# An antibody Fv against a putative pre-16S rRNA nuclease

The starting design is an antibody Fv whose heavy and light chains meet a mostly loop-covered face of a putative pre-16S rRNA nuclease from the Bacteroidota/Chlorobiota group. Every structure and outcome here comes from computational prediction, not experiment.

Target, possibly one domain of the protein: MDSSQPRIAAVDYGTRRVGLAVTDPLRLFAQPLGAFPPDEAVRQLQRLHERDGLATVVVGWPLLEDGTEGKATRRVEPFVGRLRNVLPGVVVVKQDERYTSQRAAEALVVAGVRKKARREKGRLDAAAATLILQDYLDEGGRE

Starting design: VH: EVQLQESGPSLVKPSQTLSLTCSVTGDSITKYVSNWIRKFPGNKLEYMGYISVDGSTAYSPSLKSRISITRDTSKNQHYLQLNSVTSEDTATYYCASMEAYKGIFRDYWGQGTTLTVSS VL: DIVMTQSHKFMSTSVGHRVSITCKASQDIGKILAWYQQKPGQSPKLLIYWASTRATGVPDRFTGSGSGTDFTLTISNVQSEDLADYFCQQMNSFPLTFGGGTKLEIK

Folding the sequences together gives this model.
Amino acid sequence: MDSSQPRIAAVDYGTRRVGLAVTDPLRLFAQPLGAFPPDEAVRQLQRLHERDGLATVVVGWPLLEDGTEGKATRRVEPFVGRLRNVLPGVVVVKQDERYTSQRAAEALVVAGVRKKARREKGRLDAAAATLILQDYLDEGGRE
Amino acid sequence: EVQLQESGPSLVKPSQTLSLTCSVTGDSITKYVSNWIRKFPGNKLEYMGYISVDGSTAYSPSLKSRISITRDTSKNQHYLQLNSVTSEDTATYYCASMEAYKGIFRDYWGQGTTLTVSS
Amino acid sequence: DIVMTQSHKFMSTSVGHRVSITCKASQDIGKILAWYQQKPGQSPKLLIYWASTRATGVPDRFTGSGSGTDFTLTISNVQSEDLADYFCQQMNSFPLTFGGGTKLEIK
Repeated sequence: MDSSQPRIAAVDYGTRRVGLAVTDPLRLFAQPLGAFPPDEAVRQLQRLHERDGLATVVVGWPLLEDGTEGKATRRVEPFVGRLRNVLPGVVVVKQDERYTSQRAAEALVVAGVRKKARREKGRLDAAAATLILQDYLDEGGRE
Repeated sequence: EVQLQESGPSLVKPSQTLSLTCSVTGDSITKYVSNWIRKFPGNKLEYMGYISVDGSTAYSPSLKSRISITRDTSKNQHYLQLNSVTSEDTATYYCASMEAYKGIFRDYWGQGTTLTVSS
Repeated sequence: DIVMTQSHKFMSTSVGHRVSITCKASQDIGKILAWYQQKPGQSPKLLIYWASTRATGVPDRFTGSGSGTDFTLTISNVQSEDLADYFCQQMNSFPLTFGGGTKLEIK
């Protein structure tokens, strides 16, 4: 029997690459898992669910600056549906990600990651997913 | 300032149940993951389990048939119960509160309470 | 359970010297490792989390490094108050297992 609570994961969706992050077993930290093509990202989440359990997947929701939906959220919506279909029993939630990309870039600067490496899509996408998850946790999502 | 203090018996006989209290001041226990850890006479630490902010619990597999962690949020206390103790349960018991906010990890430990299991 | 191994149970050094304490995980834990200091008669105190991030108030002579399975706590310019047990702990997978500890003695 699994004696720990399931993890929480986060997704920063892109059509070519998806950033992933996951919590520790106590749901204290958001940590990057990496960035993957969409099909591989789904497989990573399925493996995580099988290995450690998943309670929630937090999907970055790219609202327009005025808080309304647009082309970016319409692009993400099918992926949310896919996750709900292939991760039975897992709650999939949408998290406002306005300004997360800028904060991810700033976080990589603080960590000392070189400018060229920071612009690689995989590093920015994984950092963005980590910030999405950390915001969710900070807002009380640990329950 | 968050402070933790363990209390309970210092001596328990084999087969009895150990019951310990962690009293927390300075902040509500509902904001922290509350942990129990013990240190054996040979200087080894063992993670025992936790009760999370939402009241859900998890226990180390080696202990899960004997351990229970509960809390009383109105008293700002959490509790460790360990059933069917043997001399191998002789240890110093610590409670520890853990939090992370905006990626900054903090922990707060009690002073520890020593339990001897002896006939 | 993930086994955490600190290969040296005892280490001895002198004030002003540099010492490195090692910790090895039985499987890849990324950087999800903490270091604790426990001085005689005191509770454990967090020194390092995420393998290399110093906790609030910890002197910069304490540095952590490593990822995956091999981790090191380095104490530069050792002070007499650094006499303590040092434990690593992985937080990658439940249960959150500790290393066996390394006792640092100051000559």

Binder residues carry H: or L: and are numbered sequentially along each chain. Target residues have no prefix.

The target's L26, L28 and F29 form a hydrophobic patch, covered by H:V33, H:Y50, H:A100, H:F105, L:W50 and L:L96. CDR-H2 and CDR-L3 meet the N-terminal residues S3 to Q5. CDR-H3 reaches the C-terminal end, where H:Y101 rests on D138 and the loop's backbone hydrogen-bonds to D138 and R142.

In each round, a script makes one or more swaps in the working design, the best so far, and the result is compared with it.

## The target's termini and leucine loop

Q: What does H:S52->E/H:Y101->I do?

A: It comes out far behind in the prediction. H:S52 in CDR-H2 only grazes Q5, while H:Y101 lies against D138. The variant has no reliable pose, so its contacts cannot separate the effect of the new charge from that of the lost ring.

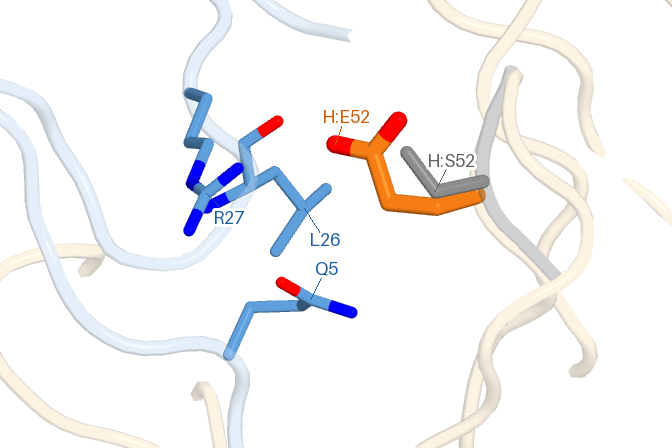
H:S52->E near Q5, L26 and R27, with the old side chain gray, the new one orange and target residues blue. Here and below, any dashes link polar atoms that lie close in one sampled model; only those that persist from model to model count as bonds in the text.

Q: How does L:F94->W fare?

A: This swap comes out ahead and enters the working design. In CDR-L3, phenylalanine packs against S3 and S4. Tryptophan keeps both and extends to P25 and L26, so the larger ring plausibly helps by bridging the N-terminus and the hydrophobic loop. H:Y50 also gains a hydrogen bond to the P25 backbone, and L:I32 reaches F29.

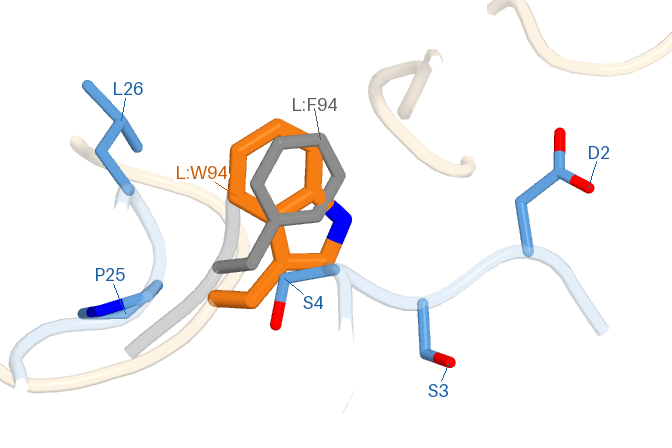
L:F94->W with the target's D2, S3, S4, P25 and L26.

Q: What happens with H:N35->D?

A: The prediction puts it far behind, with no dependable pose. H:N35 in CDR-H1 makes only a glancing contact with L26. Aspartate is nearly the same size, which points to its charge or altered hydrogen bonding as the problem. A carboxylate would be costly to bury beside a leucine.

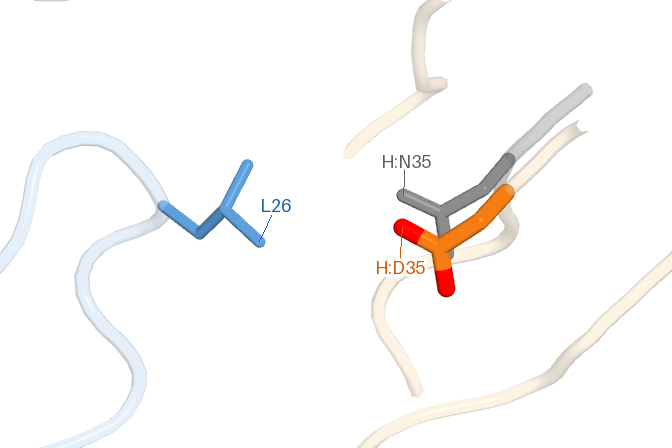
H:N35->D beside the target's L26.

Q: What about H:Y50->R/H:S56->A/H:A58->S/L:I32->F?

A: The set lands far behind. H:Y50 packs on L26 and hydrogen-bonds to the backbone of Q5 and P25. H:S56 touches Q5, H:A58 skims S3 and S4, and L:I32 sits against F29 and Q31. Replacing the well-connected tyrosine with a charged residue is a reasonable suspect, but the variant has no trustworthy pose and no swap is isolated.

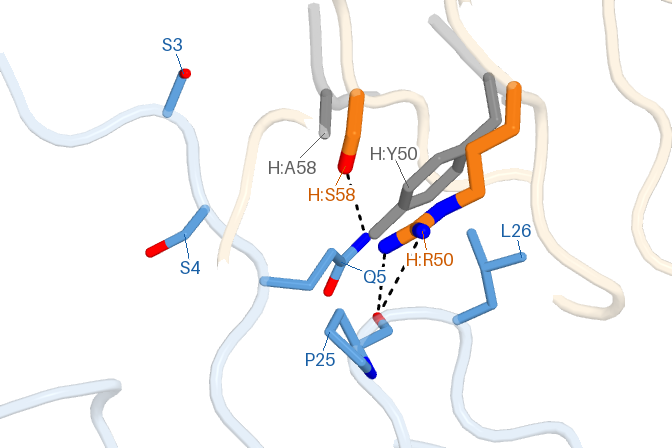
H:Y50->R and H:A58->S with S3, S4, Q5, P25 and L26 of the target.

## CDR-H3, CDR-L1 and CDR-H2

Q: Where does H:E99->Y/L:I29->A land?

A: Ahead in the prediction, and both swaps are carried forward. Position H:99 in CDR-H3 only brushes L28 before and after, and L:29 in CDR-L1 has no consistent target contact. The gains lie elsewhere: H:F105 packs on F29, as it does in the starting design, and L:N92 hydrogen-bonds to Q31. Removing a charge near L28 or letting a loop settle could help, but direct contacts do not explain the result.

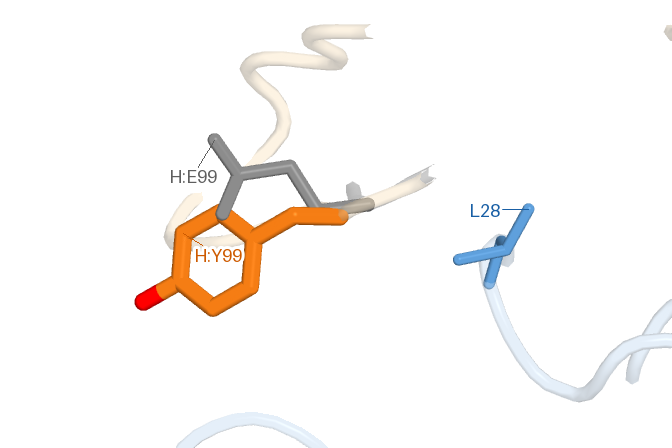
H:E99->Y next to the target's L28.

Q: What comes of H:D54->S/L:K31->N?

A: The pair comes out about level, so the working design stays. Serine at H:54 touches E143 just as aspartate does. L:31 loses its faint contact with Q31, and H:S52 loses a hydrogen bond to Q5. Removing an acid from beside a glutamate might be expected to help, but no net benefit appears.

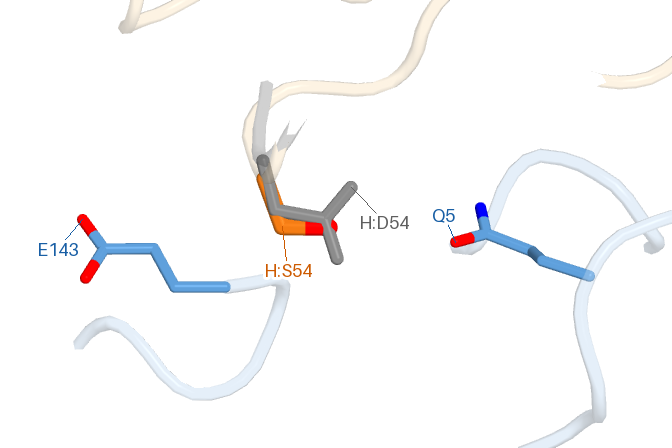
H:D54->S with the target's Q5 and E143.

Q: And H:D54->S/L:G30->S?

A: The prediction is essentially unchanged, and neither swap is kept. H:S54 again sits against E143. At L:30, serine turns glycine's marginal contact with Q31 into a hydrogen bond, while H:V53 loses its packing on R142. A bond at the rim may be worth little because water can satisfy the same groups.

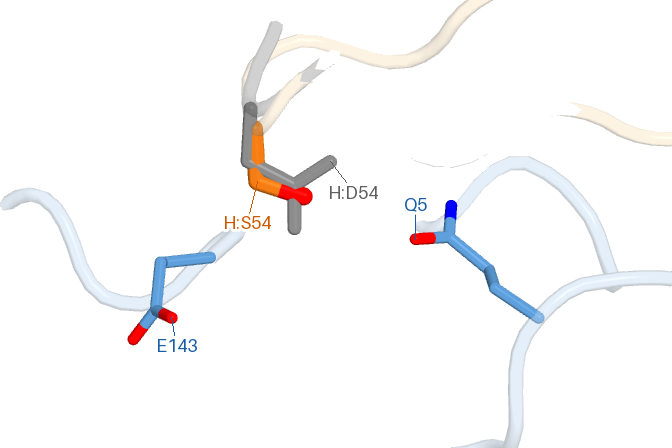
H:D54->S shown alongside Q5 and E143 of the target.

Q: What does H:A58->G change?

A: It finishes about even and is not adopted. Alanine's methyl group packs on S4, whereas glycine only skims S3 and S4. H:Y50 also loses its bond to the P25 backbone, so neither contact appears essential.

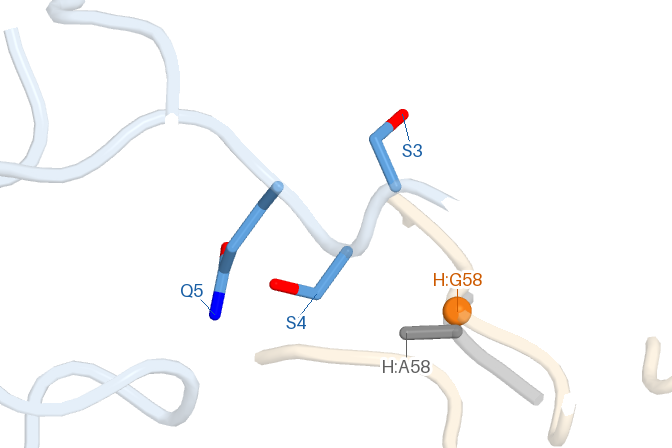
H:A58->G facing the target's S3, S4 and Q5.

Q: How does H:Y101->S/H:F105->M/L:A29->I/L:I32->Y turn out?

A: It falls far behind in the prediction. Serine at H:101 only grazes Q134 and D138, losing tyrosine's packing. H:M105 still covers L28 and F29, and the restored L:I29 stays clear of the target. L:Y32 keeps Q31 but loses isoleucine's contacts with D24 and F29. The bonds from H:Y50 to Q5 and from L:N92 to Q31 also disappear. The interface loosens in several places, so the cost may be shared.

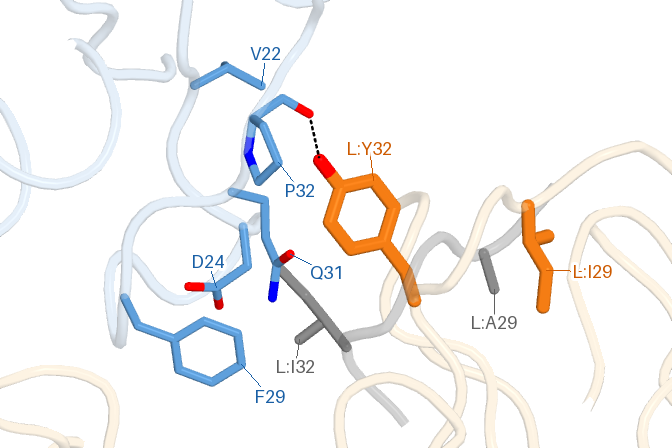
L:I32->Y and L:A29->I with the target's V22, D24, F29, Q31 and P32.

Q: What does L:K31->N do alone?

A: It comes out neither ahead nor behind and is left out. Lysine and asparagine both make only slight contact with Q31, which suggests that the positive charge matters little here.

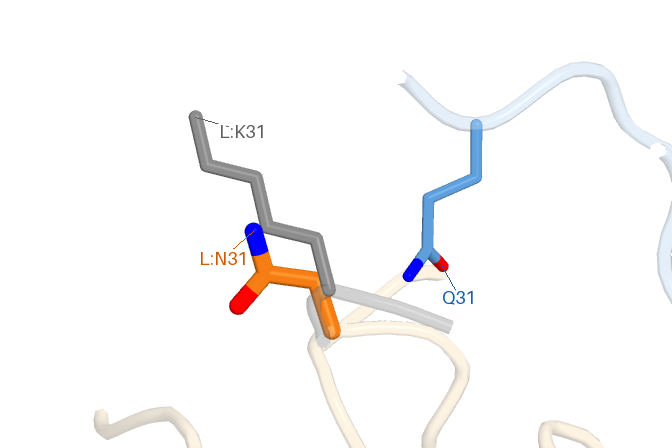
L:K31->N near the target's Q31.

Q: How does H:S56->I compare?

A: The prediction rates it about the same, and serine stays. Isoleucine cannot make serine's side-chain hydrogen bond to Q5 and scarcely touches that residue. H:S52 loses its own bond to Q5, and H:V53 comes off R142. These peripheral contacts seem dispensable.

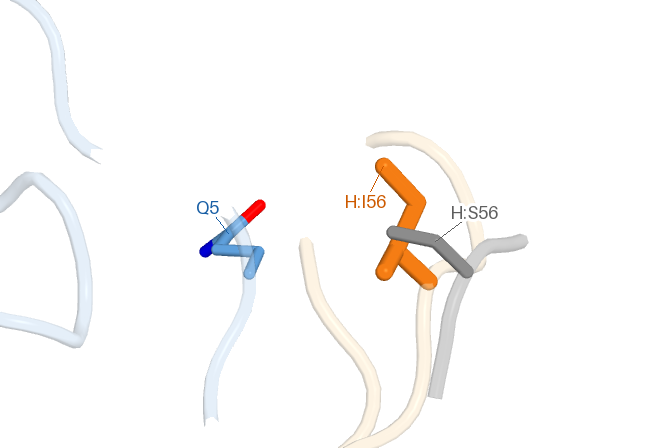
H:S56->I beside the target's Q5.

## The hydrophobic patch and its borders

Q: What is the effect of H:M98->Y/L:S93->Y?

A: The result is roughly a tie, leaving the working design as it is. In CDR-H3, H:M98 packs on L28, and tyrosine adds L26. In CDR-L3, L:S93 brushes R7 and P25, and tyrosine extends that light touch to R51 and D52. Both rings are accommodated, but their wider reach brings no clear predicted gain.

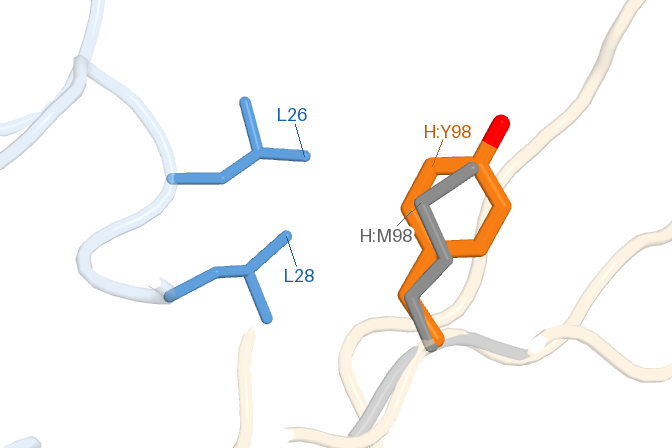
H:M98->Y with the target's L26 and L28.

Q: What follows from H:V33->S/H:S52->L/H:A58->S/H:F105->L?

A: This variant comes out behind. Serine at H:33 gives up most of valine's contact with L26. Leucine at H:52 trades the Q5 hydrogen bond for packing on P6, L26 and R27, while H:58 goes from packing on S4 to grazing P6. H:L105 retains L28 and F29.

Elsewhere, H:A100 gains F29 and L:L96 gains P25, but L:I32 loses F29, L:W94 loses P25 and L:N92 loses its Q31 bond. A polar group at L26 and extra bulk at H:52 may both disturb the fit.

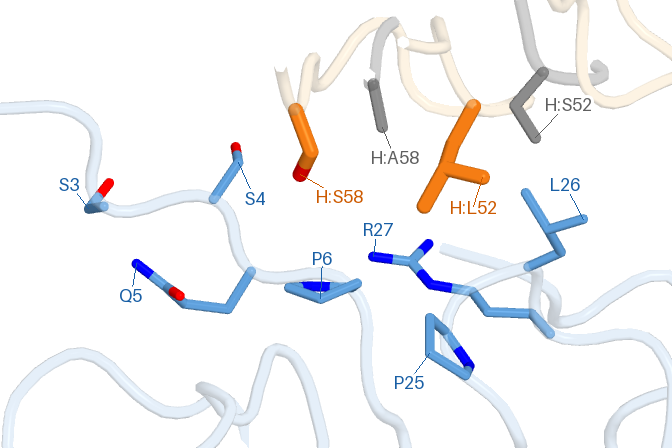
H:S52->L and H:A58->S with the target's S3 to P6 and P25 to R27.

Q: Where does H:S56->G/H:Y101->R/L:S93->P/L:L96->Y end up?

A: Far behind, and the prediction settles on no reliable pose. The original residues bond to Q5 (H:S56), rest on D138 (H:Y101), brush R7 and P25 (L:S93) and pack on L26 (L:L96). Arginine could in principle pair with D138, but nothing shows that it does. Proline might distort CDR-L3 and tyrosine might crowd L26, though the cause remains open.

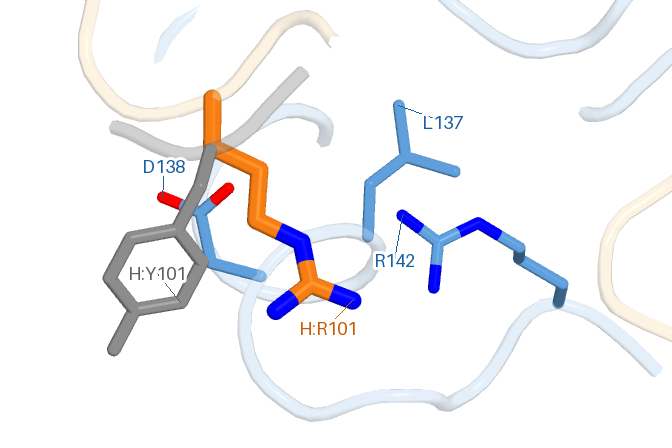
H:Y101->R with the target's L137, D138 and R142.

## The heavy-chain loops and the target's two ends

Q: What does H:D54->R/H:Y101->H/H:K102->I/L:M91->V produce?

A: It comes out behind, in a different pose. H:54 leaves E143 to bond with the D138 backbone and pack on G140. H:101 leaves D138 and only grazes A107 and L131. H:102 loses its backbone bond to D138, and the isoleucine settles against A107, L108, A127 and L131. In CDR-L3, L:M91 lightly touches the stretch from D24 to F29, but valine skims only P25. The new hydrophobic contacts apparently do not repay the loss of the original arrangement.

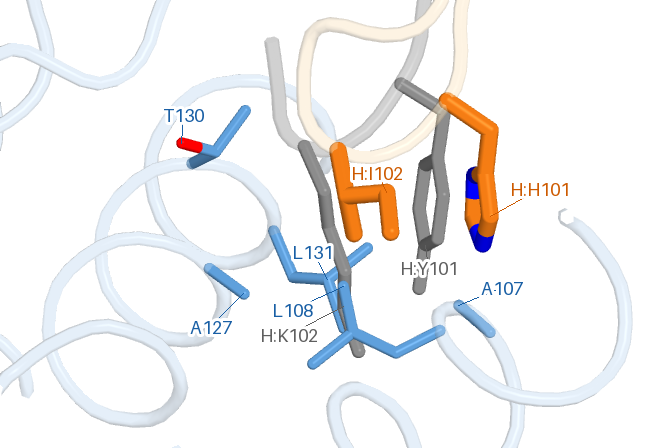
H:K102->I and H:Y101->H, with the old binder laid onto the new pose, near the target's A107, L108, A127, T130 and L131.

Q: How does H:S52->A/H:D54->S/H:A58->G/H:Y59->A fare?

A: The prediction places it ahead, and these CDR-H2 swaps join the working design. H:A52 gives up the Q5 hydrogen bond, H:S54 stays against E143, and H:G58 only skims S3 and S4. H:Y59 has no consistent contact in the previous working design, whereas H:A59 forms a backbone-to-backbone hydrogen bond with S3. H:Y50 trades its P25 bond for one to S4.

Smaller side chains may let the target's N-terminus lie more comfortably along CDR-H2. H:A58->G alone and both pairs containing H:D54->S come out level, so the gain may involve H:52, H:59 or the combination.

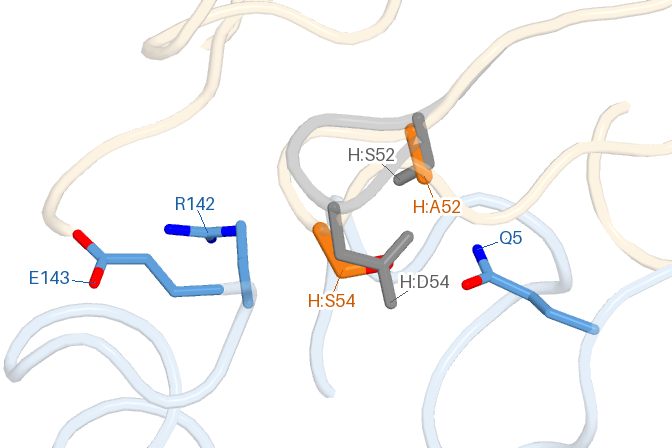
H:D54->S and H:S52->A with the target's Q5, R142 and E143.

## What this target wants

The best design combines L:F94->W, H:E99->Y/L:I29->A and H:S52->A/H:D54->S/H:A58->G/H:Y59->A. It comes out far ahead of the start in the prediction, with a confidently modelled interface.

Its sequence: VH: EVQLQESGPSLVKPSQTLSLTCSVTGDSITKYVSNWIRKFPGNKLEYMGYIAVSGSTGASPSLKSRISITRDTSKNQHYLQLNSVTSEDTATYYCASMYAYKGIFRDYWGQGTTLTVSS VL: DIVMTQSHKFMSTSVGHRVSITCKASQDAGKILAWYQQKPGQSPKLLIYWASTRATGVPDRFTGSGSGTDFTLTISNVQSEDLADYFCQQMNSWPLTFGGGTKLEIK

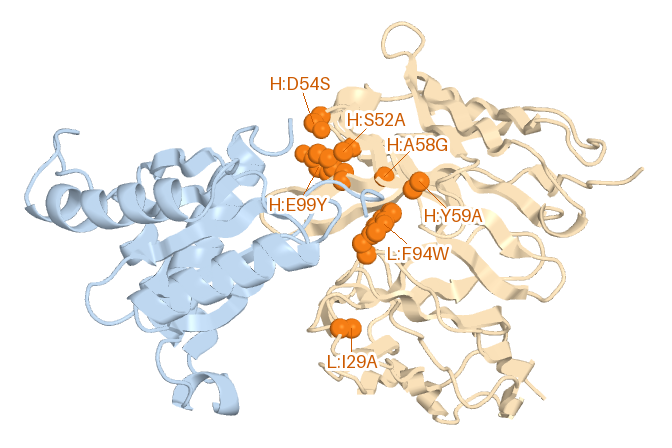
The whole final complex, with the target pale blue, the binder pale orange and side chains that differ from the start as orange spheres.

The predictions favor a hydrophobic and aromatic cover over P25, L26, L28 and F29, supplied by H:V33, H:Y50, H:M98, H:A100, H:F105, L:I32, L:Y49 and L:L96. Tryptophan at L:94 is the one gain shown by a lone swap. In the best design, it packs on S3, S4 and P25 and hydrogen-bonds to S3.

Around that center, they favor tyrosine at H:50 to bond with S4 and Q5, and a set of small residues at H:52, H:54, H:58 and H:59. L:N92 supplies polar links to R7 and Q31, and the CDR-H3 backbone holds D138 and R142. Tyrosine at H:101 seems worth keeping, since every variant without it falls behind, though always with other swaps present. L:31 and H:56 tolerate the changes tried.

The clearest thing to avoid is aspartate at H:35, beside L26. With less certainty, the predictions also disfavor larger residues at H:52 and combinations that put polar or charged groups in place of the packing on the leucine loop.